Substitutions in a nanobody against a DUF1904 protein

The target is a DUF1904 domain-containing protein from Gammaproteobacteria. The site consists of helical surfaces and their adjoining loops.

Target sequence: MPHIRCRGMQRELVAAISETLVEQLAELTQAPAAHFTIEYIPAEFIATRFGGQAYPFIELFWFDRGQEMQDKAAQLITSVVKATAGNDVDVAIVVQPLARTGYYDNGQHY

Starting nanobody: EVQLVESGGGLVQPGGSLRLSCAASGRLGDFDTVAWYRQAPGKGRELVAGIFGGKRIVYADSVKGRFTISRDNAKNTLYLQMNSLRPEDTAVYYCVARRPLIAGSLSPDLSGLFYWGQGTLVTVSS

Modelled complex:
Amino acid sequence: MPHIRCRGMQRELVAAISETLVEQLAELTQAPAAHFTIEYIPAEFIATRFGGQAYPFIELFWFDRGQEMQDKAAQLITSVVKATAGNDVDVAIVVQPLARTGYYDNGQHY
Amino acid sequence: EVQLVESGGGLVQPGGSLRLSCAASGRLGDFDTVAWYRQAPGKGRELVAGIFGGKRIVYADSVKGRFTISRDNAKNTLYLQMNSLRPEDTAVYYCVARRPLIAGSLSPDLSGLFYWGQGTLVTVSS
């Protein structure tokens, strides 16, 4: 189920980090790698604290795993992005923890 | 510590070719990720081409079919062959190398993993 949406990054960078990110997150969470989805979302940033310049903005949707695991996942995603895009790149992550009953697979929730 | 030094930049006419080289002071084979980035005046830095995780070769759409990245670990050198150059390819080109990312050992300070060269200027103008 984990779904990661990436805005403010080159499509090619998202593609380049995707296998590593899935492998690292699957190991962290002890979840099957096949359950992870990474999306590239093209977005035009109109106004930002960087004068309208885009920056990596990443959404993680997953079943709630508590604050400690959430922190580790956010830190891991940040590290992978900075390691590829440059340590001076600001990375923003929003985590959207879901209840199992809020996720429907073919019409049925977990 | 590893130093990366780019060379091969210069002035070239549209449609021309250049080959950029990046000499590493250490063992280039110790890096699973090597890449070329570029920065045009007044623009943000962008990925041009890279070899990620030792196996995945990626090109920006704007250079696909025109540029070729390659590495020679015996010579500790990364190359970028640039053909059919266009004015919009004008930029400072940077060589980048990164050590493998290991689960459970990631650090907030990535300076020991991520090395940049000083850059070489490519100008495409008639």

Every structure and outcome here comes from computation, and none from measurement. Numbering is sequential along each chain, and residues belong to the nanobody unless marked as the target's.

In the starting model, the CDR2 loop lies against target E12, A15 and A16, while CDR3 covers the helix bearing target S79, A83 and T84. The framework also takes part, including a salt bridge from R45 to target D88. Each variant is built on the best design so far, the incumbent, and compared with it.

Problem 1. What does R98I, in CDR3, do to the starting design? Solution. Predicted binding is weaker, and the start remains the incumbent. R98 rests against target A83 and hydrogen-bonds to target T84. Isoleucine is shorter and has no polar tip to make that bond, which may be why the variant cannot be placed reliably on the target.

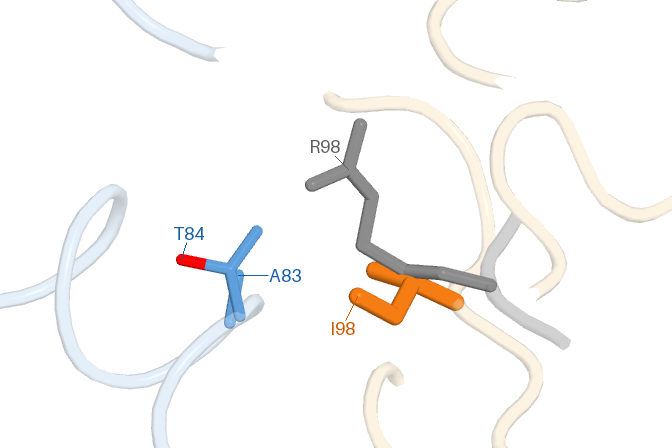
R98I beside target A83 and T84, with the old side chain gray, the new one orange and target residues blue. The close-ups each come from a single predicted structure, whose polar contacts are dashed; the text follows the consensus of the predictions, so the two can differ.

Problem 2. How does V58I, in CDR2, fare? Solution. It comes out ahead in the prediction and is kept. Valine touches target E12, whereas isoleucine also reaches target A15 and A16, and framework Y37 gains contact with target L13. The extra carbon probably fills space above the small alanine side chains.

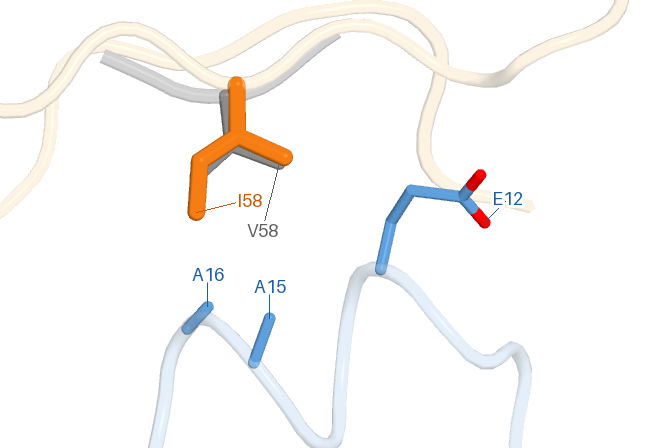
V58I with target E12, A15 and A16.

Problem 3. What follows from D109Q in CDR3? Solution. The variant ranks far lower and is dropped. It has no dependable pose, although D109 only grazes target N87. That contact does not explain the loss; the aspartate might instead help shape its own loop.

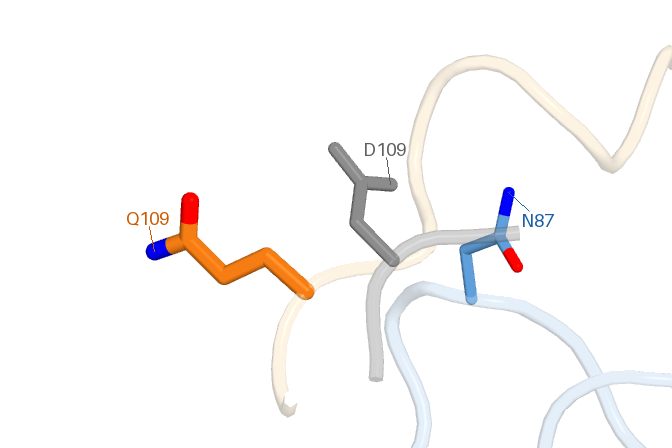
D109Q near target N87.

Problem 4. Where does S107T+P108V, in CDR3, rank? Solution. It ranks higher and becomes the incumbent. The contacts offer no clear reason: the backbone hydrogen bond from position 107 to target S79 fades, neither new residue touches the target steadily, and Y37 and L47 lose target L13. Replacing proline may let the loop settle differently, but neither substitution can be credited alone.

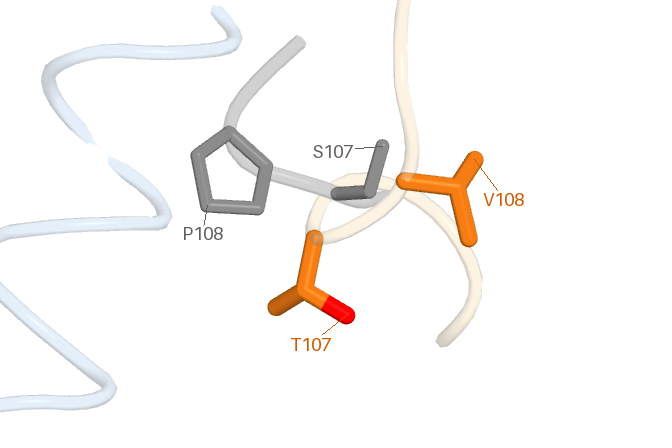
S107T+P108V, with the old binder laid onto the new pose and no target residue close enough to draw.

Problem 5. How does R98I fare in this altered CDR3? Solution. It falls far behind in the prediction and is discarded. Again no reliable pose emerges, suggesting that the arginine's contacts with target A83 and T84 still matter.

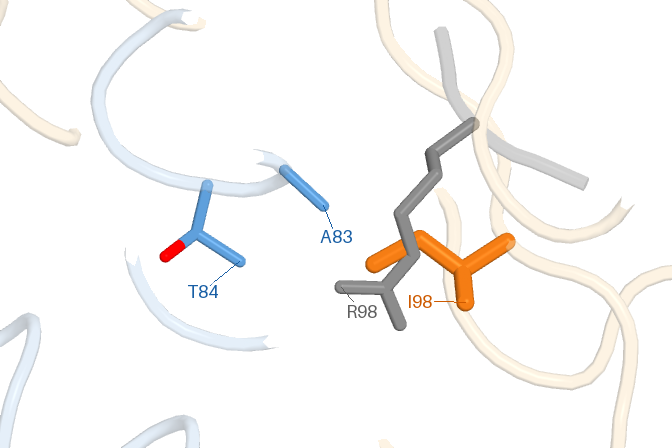
R98I with target A83 and T84.

Problem 6. What is the effect of G53N in CDR2? Solution. Predicted binding is stronger, and N53 is carried forward. Glycine makes no lasting contact, while asparagine hydrogen-bonds to target T20. An amide is a good partner for threonine, and the added bond plausibly accounts for the gain.

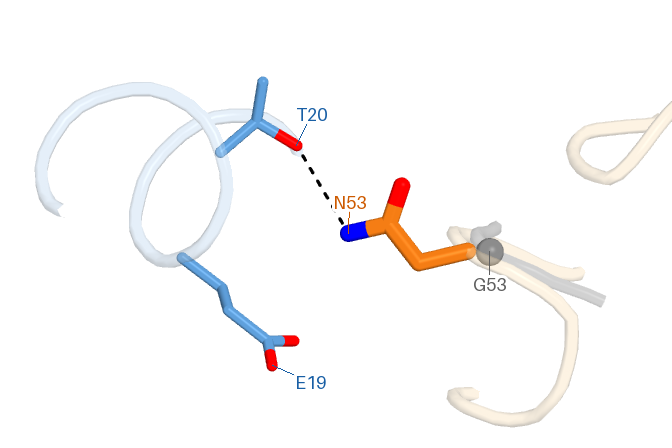
G53N beside target E19 and T20.

Problem 7. What happens with K55R+R98I, spanning CDR2 and CDR3? Solution. The pair ranks far lower, so the incumbent stays. K55 has no stable target contact to lose, and the variant's placement is too uncertain to show what R55 does. Given its earlier results, R98I is the likelier cause.

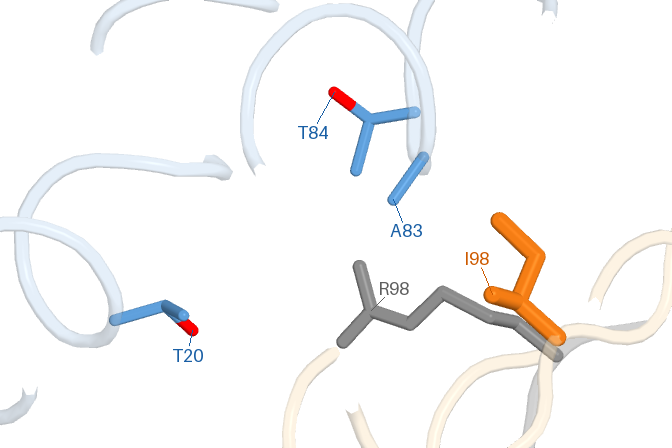
R98I, one of the paired substitutions, with target T20, A83 and T84.

Problem 8. And R98I alone, with N53 now present? Solution. Predicted binding is much weaker, and the variant is set aside. With no trustworthy pose here either, the new bond to target T20 apparently cannot replace the arginine's hold on target A83 and T84.

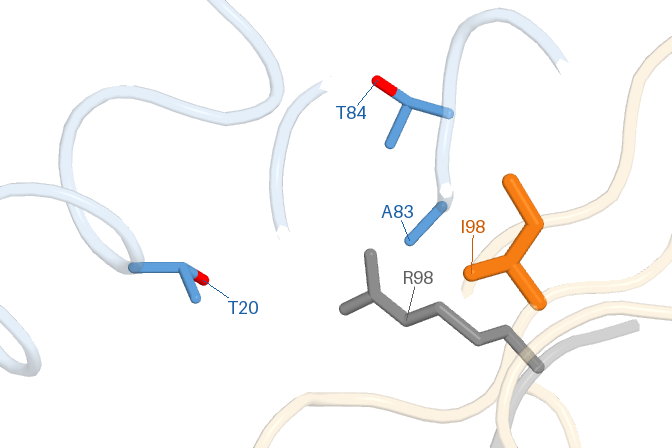
R98I near target T20, A83 and T84.

Problem 9. How does I58M+F114W, in CDR2 and CDR3, compare? Solution. It comes out far behind in the prediction and is not kept. Methionine retains isoleucine's partners. Tryptophan keeps target A83 but trades target G86 and N87 for target T84. Elsewhere L47 and L110 gain packing, but L106 leaves target S79, and hydrogen bonds vanish from R45 to target A85 and from D61 to target E12. The larger ring may shift the whole binder, though its effect is not isolated.

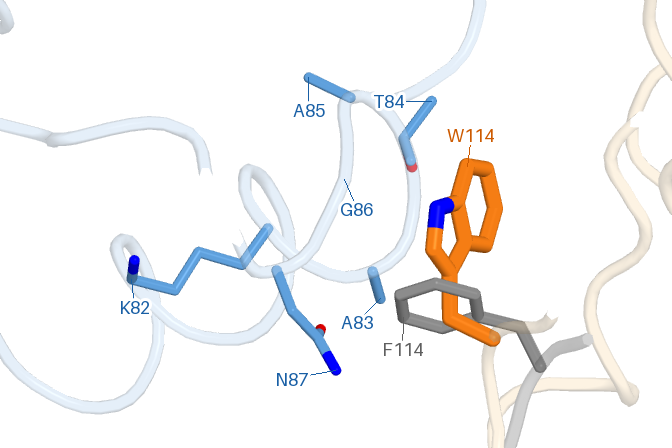
F114W beside the target stretch from K82 to N87.

Problem 10. What does P100L do in CDR3? Solution. It ranks far lower, so proline stays. P100 has no consistent target partner, so contacts do not explain why the variant lacks a credible pose. Proline's rigidity may position its neighbours R98 and L101.

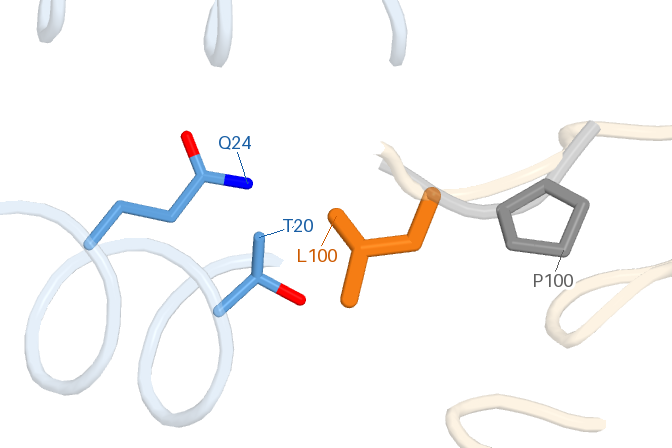
P100L near target T20 and Q24.

Problem 11. What comes of combining I58M+R98I? Solution. Predicted binding is much weaker, and both are dropped. The model cannot settle on a placement, leaving methionine's fit against target E12, A15 and A16 unknown. R98I alone causes a large loss on this incumbent, so little can be inferred about I58M.

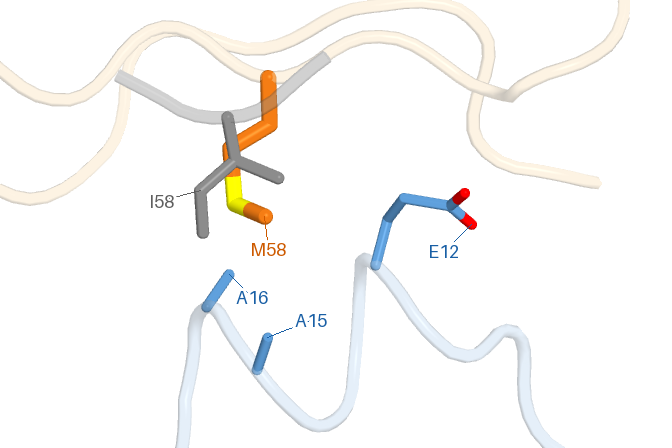
I58M with target E12, A15 and A16.

Problem 12. How does Y59G+L101R, in CDR2 and CDR3, turn out? Solution. It lands far behind in the prediction and is discarded. In the incumbent, Y59 brushes target E12 and L101 lies against target A83; the variant has no reliable pose. Glycine could loosen CDR2, or arginine could bring charge into a nonpolar contact, and the pair does not separate these possibilities.

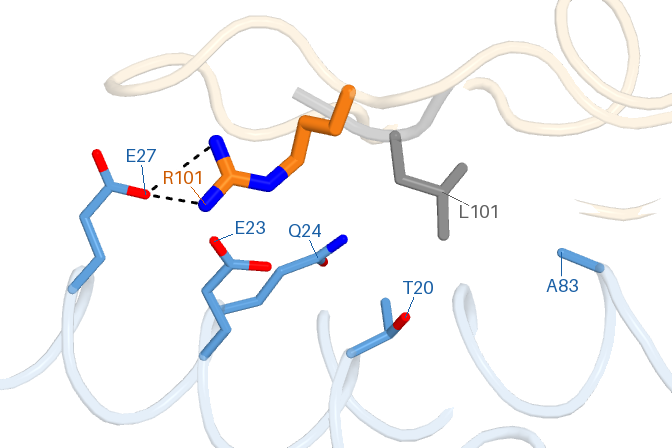
L101R among target T20, E23, Q24, E27 and A83.

Problem 13. Where does A103H, in CDR3, place? Solution. It ranks lower, and alanine is retained. Alanine lightly touches target Q24 and E27, and histidine only skims the latter. Target S79 also loses its packing with L106 and a backbone hydrogen bond from T107, which is present in this incumbent. The bulkier ring may displace that stretch of loop.

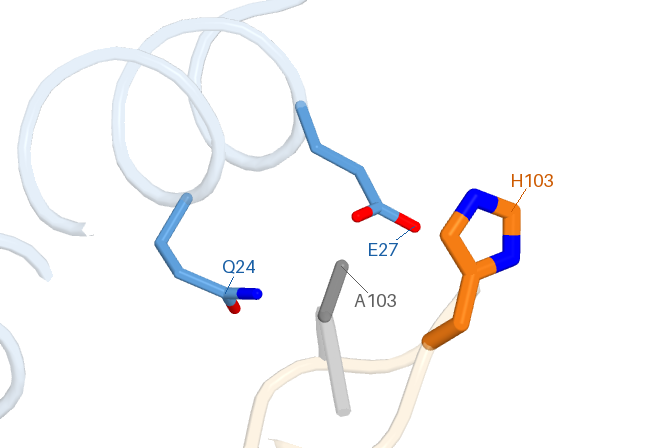
A103H beside target Q24 and E27.

Problem 14. What is the result of K55R+F114N, in CDR2 and CDR3? Solution. The pair comes out ahead in the prediction and becomes the incumbent. Unlike the lysine, R55 forms a salt bridge with target E19. N114 replaces phenylalanine's packing against target A83, G86 and N87 with a hydrogen bond to target N87, and framework W116 gains contact with target A85. Arginine's reach and asparagine's compact polar group may both help, but their shares are unknown.

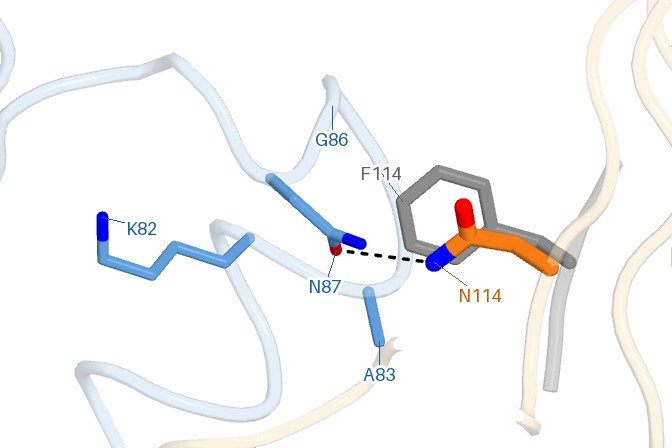
F114N with target K82, A83, G86 and N87.

Problem 15. How does P100L+A103L, within CDR3, fare? Solution. It ranks far lower, and neither is kept. A103 now sits against target E27, where leucine may be too large, but there is no dependable pose to confirm this. P100L, already costly alone, could account for the loss.

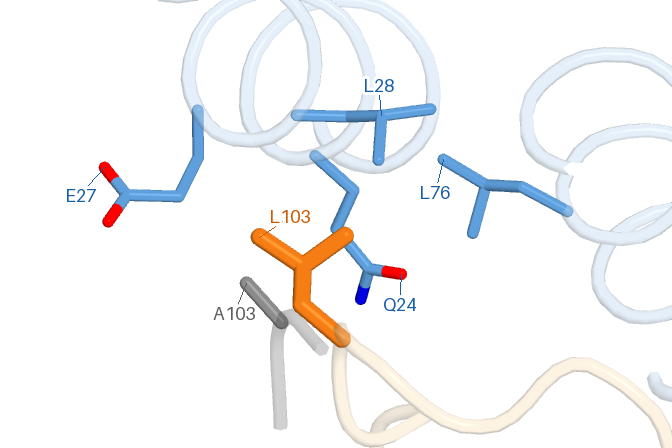
A103L among target Q24, E27, L28 and L76.

Problem 16. What does F52M change in CDR2? Solution. Predicted binding is much weaker, so phenylalanine stays. F52 spans target A16 and T84, linking the site's helices, while the methionine variant cannot be placed with confidence. A flexible chain probably substitutes poorly for that broad, rigid ring.

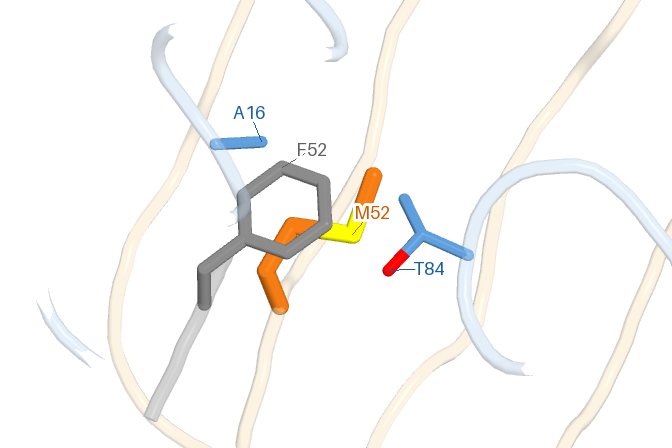
F52M with target A16 and T84.

The best design overall is variant 14, carrying G53N+K55R+V58I+S107T+P108V+F114N. It ranks far higher than the start, and its interface is predicted with moderate confidence.

Final nanobody: EVQLVESGGGLVQPGGSLRLSCAASGRLGDFDTVAWYRQAPGKGRELVAGIFNGRRIIYADSVKGRFTISRDNAKNTLYLQMNSLRPEDTAVYYCVARRPLIAGSLTVDLSGLNYWGQGTLVTVSS

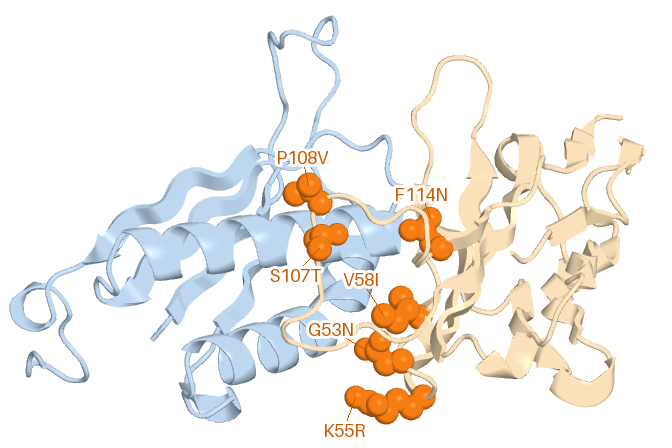
The whole final complex, with the target pale blue, the binder pale orange and side chains that differ from the start as orange spheres.

The predictions favor a binder that covers target A16, A83 and T84, with an aromatic ring at position 52 and arginine's long, hydrogen-bonding side chain at 98. Isoleucine suits position 58, over target E12, A15 and A16. L101, L106 and L110 add nonpolar packing, and framework Y37 and R45 add polar links, though none of these is tested alone.

Around that core, the predictions favor polar partners: asparagine at 53 for target T20 and, as a pair, arginine at 55 for target E19 with asparagine at 114 for target N87. In CDR3 they favor T107 with V108, a small residue at 103, and keeping P100 and D109 despite their scant contact. They argue against R98I, F52M, P100L, D109Q and A103H, and against the combinations I58M+F114W and Y59G+L101R.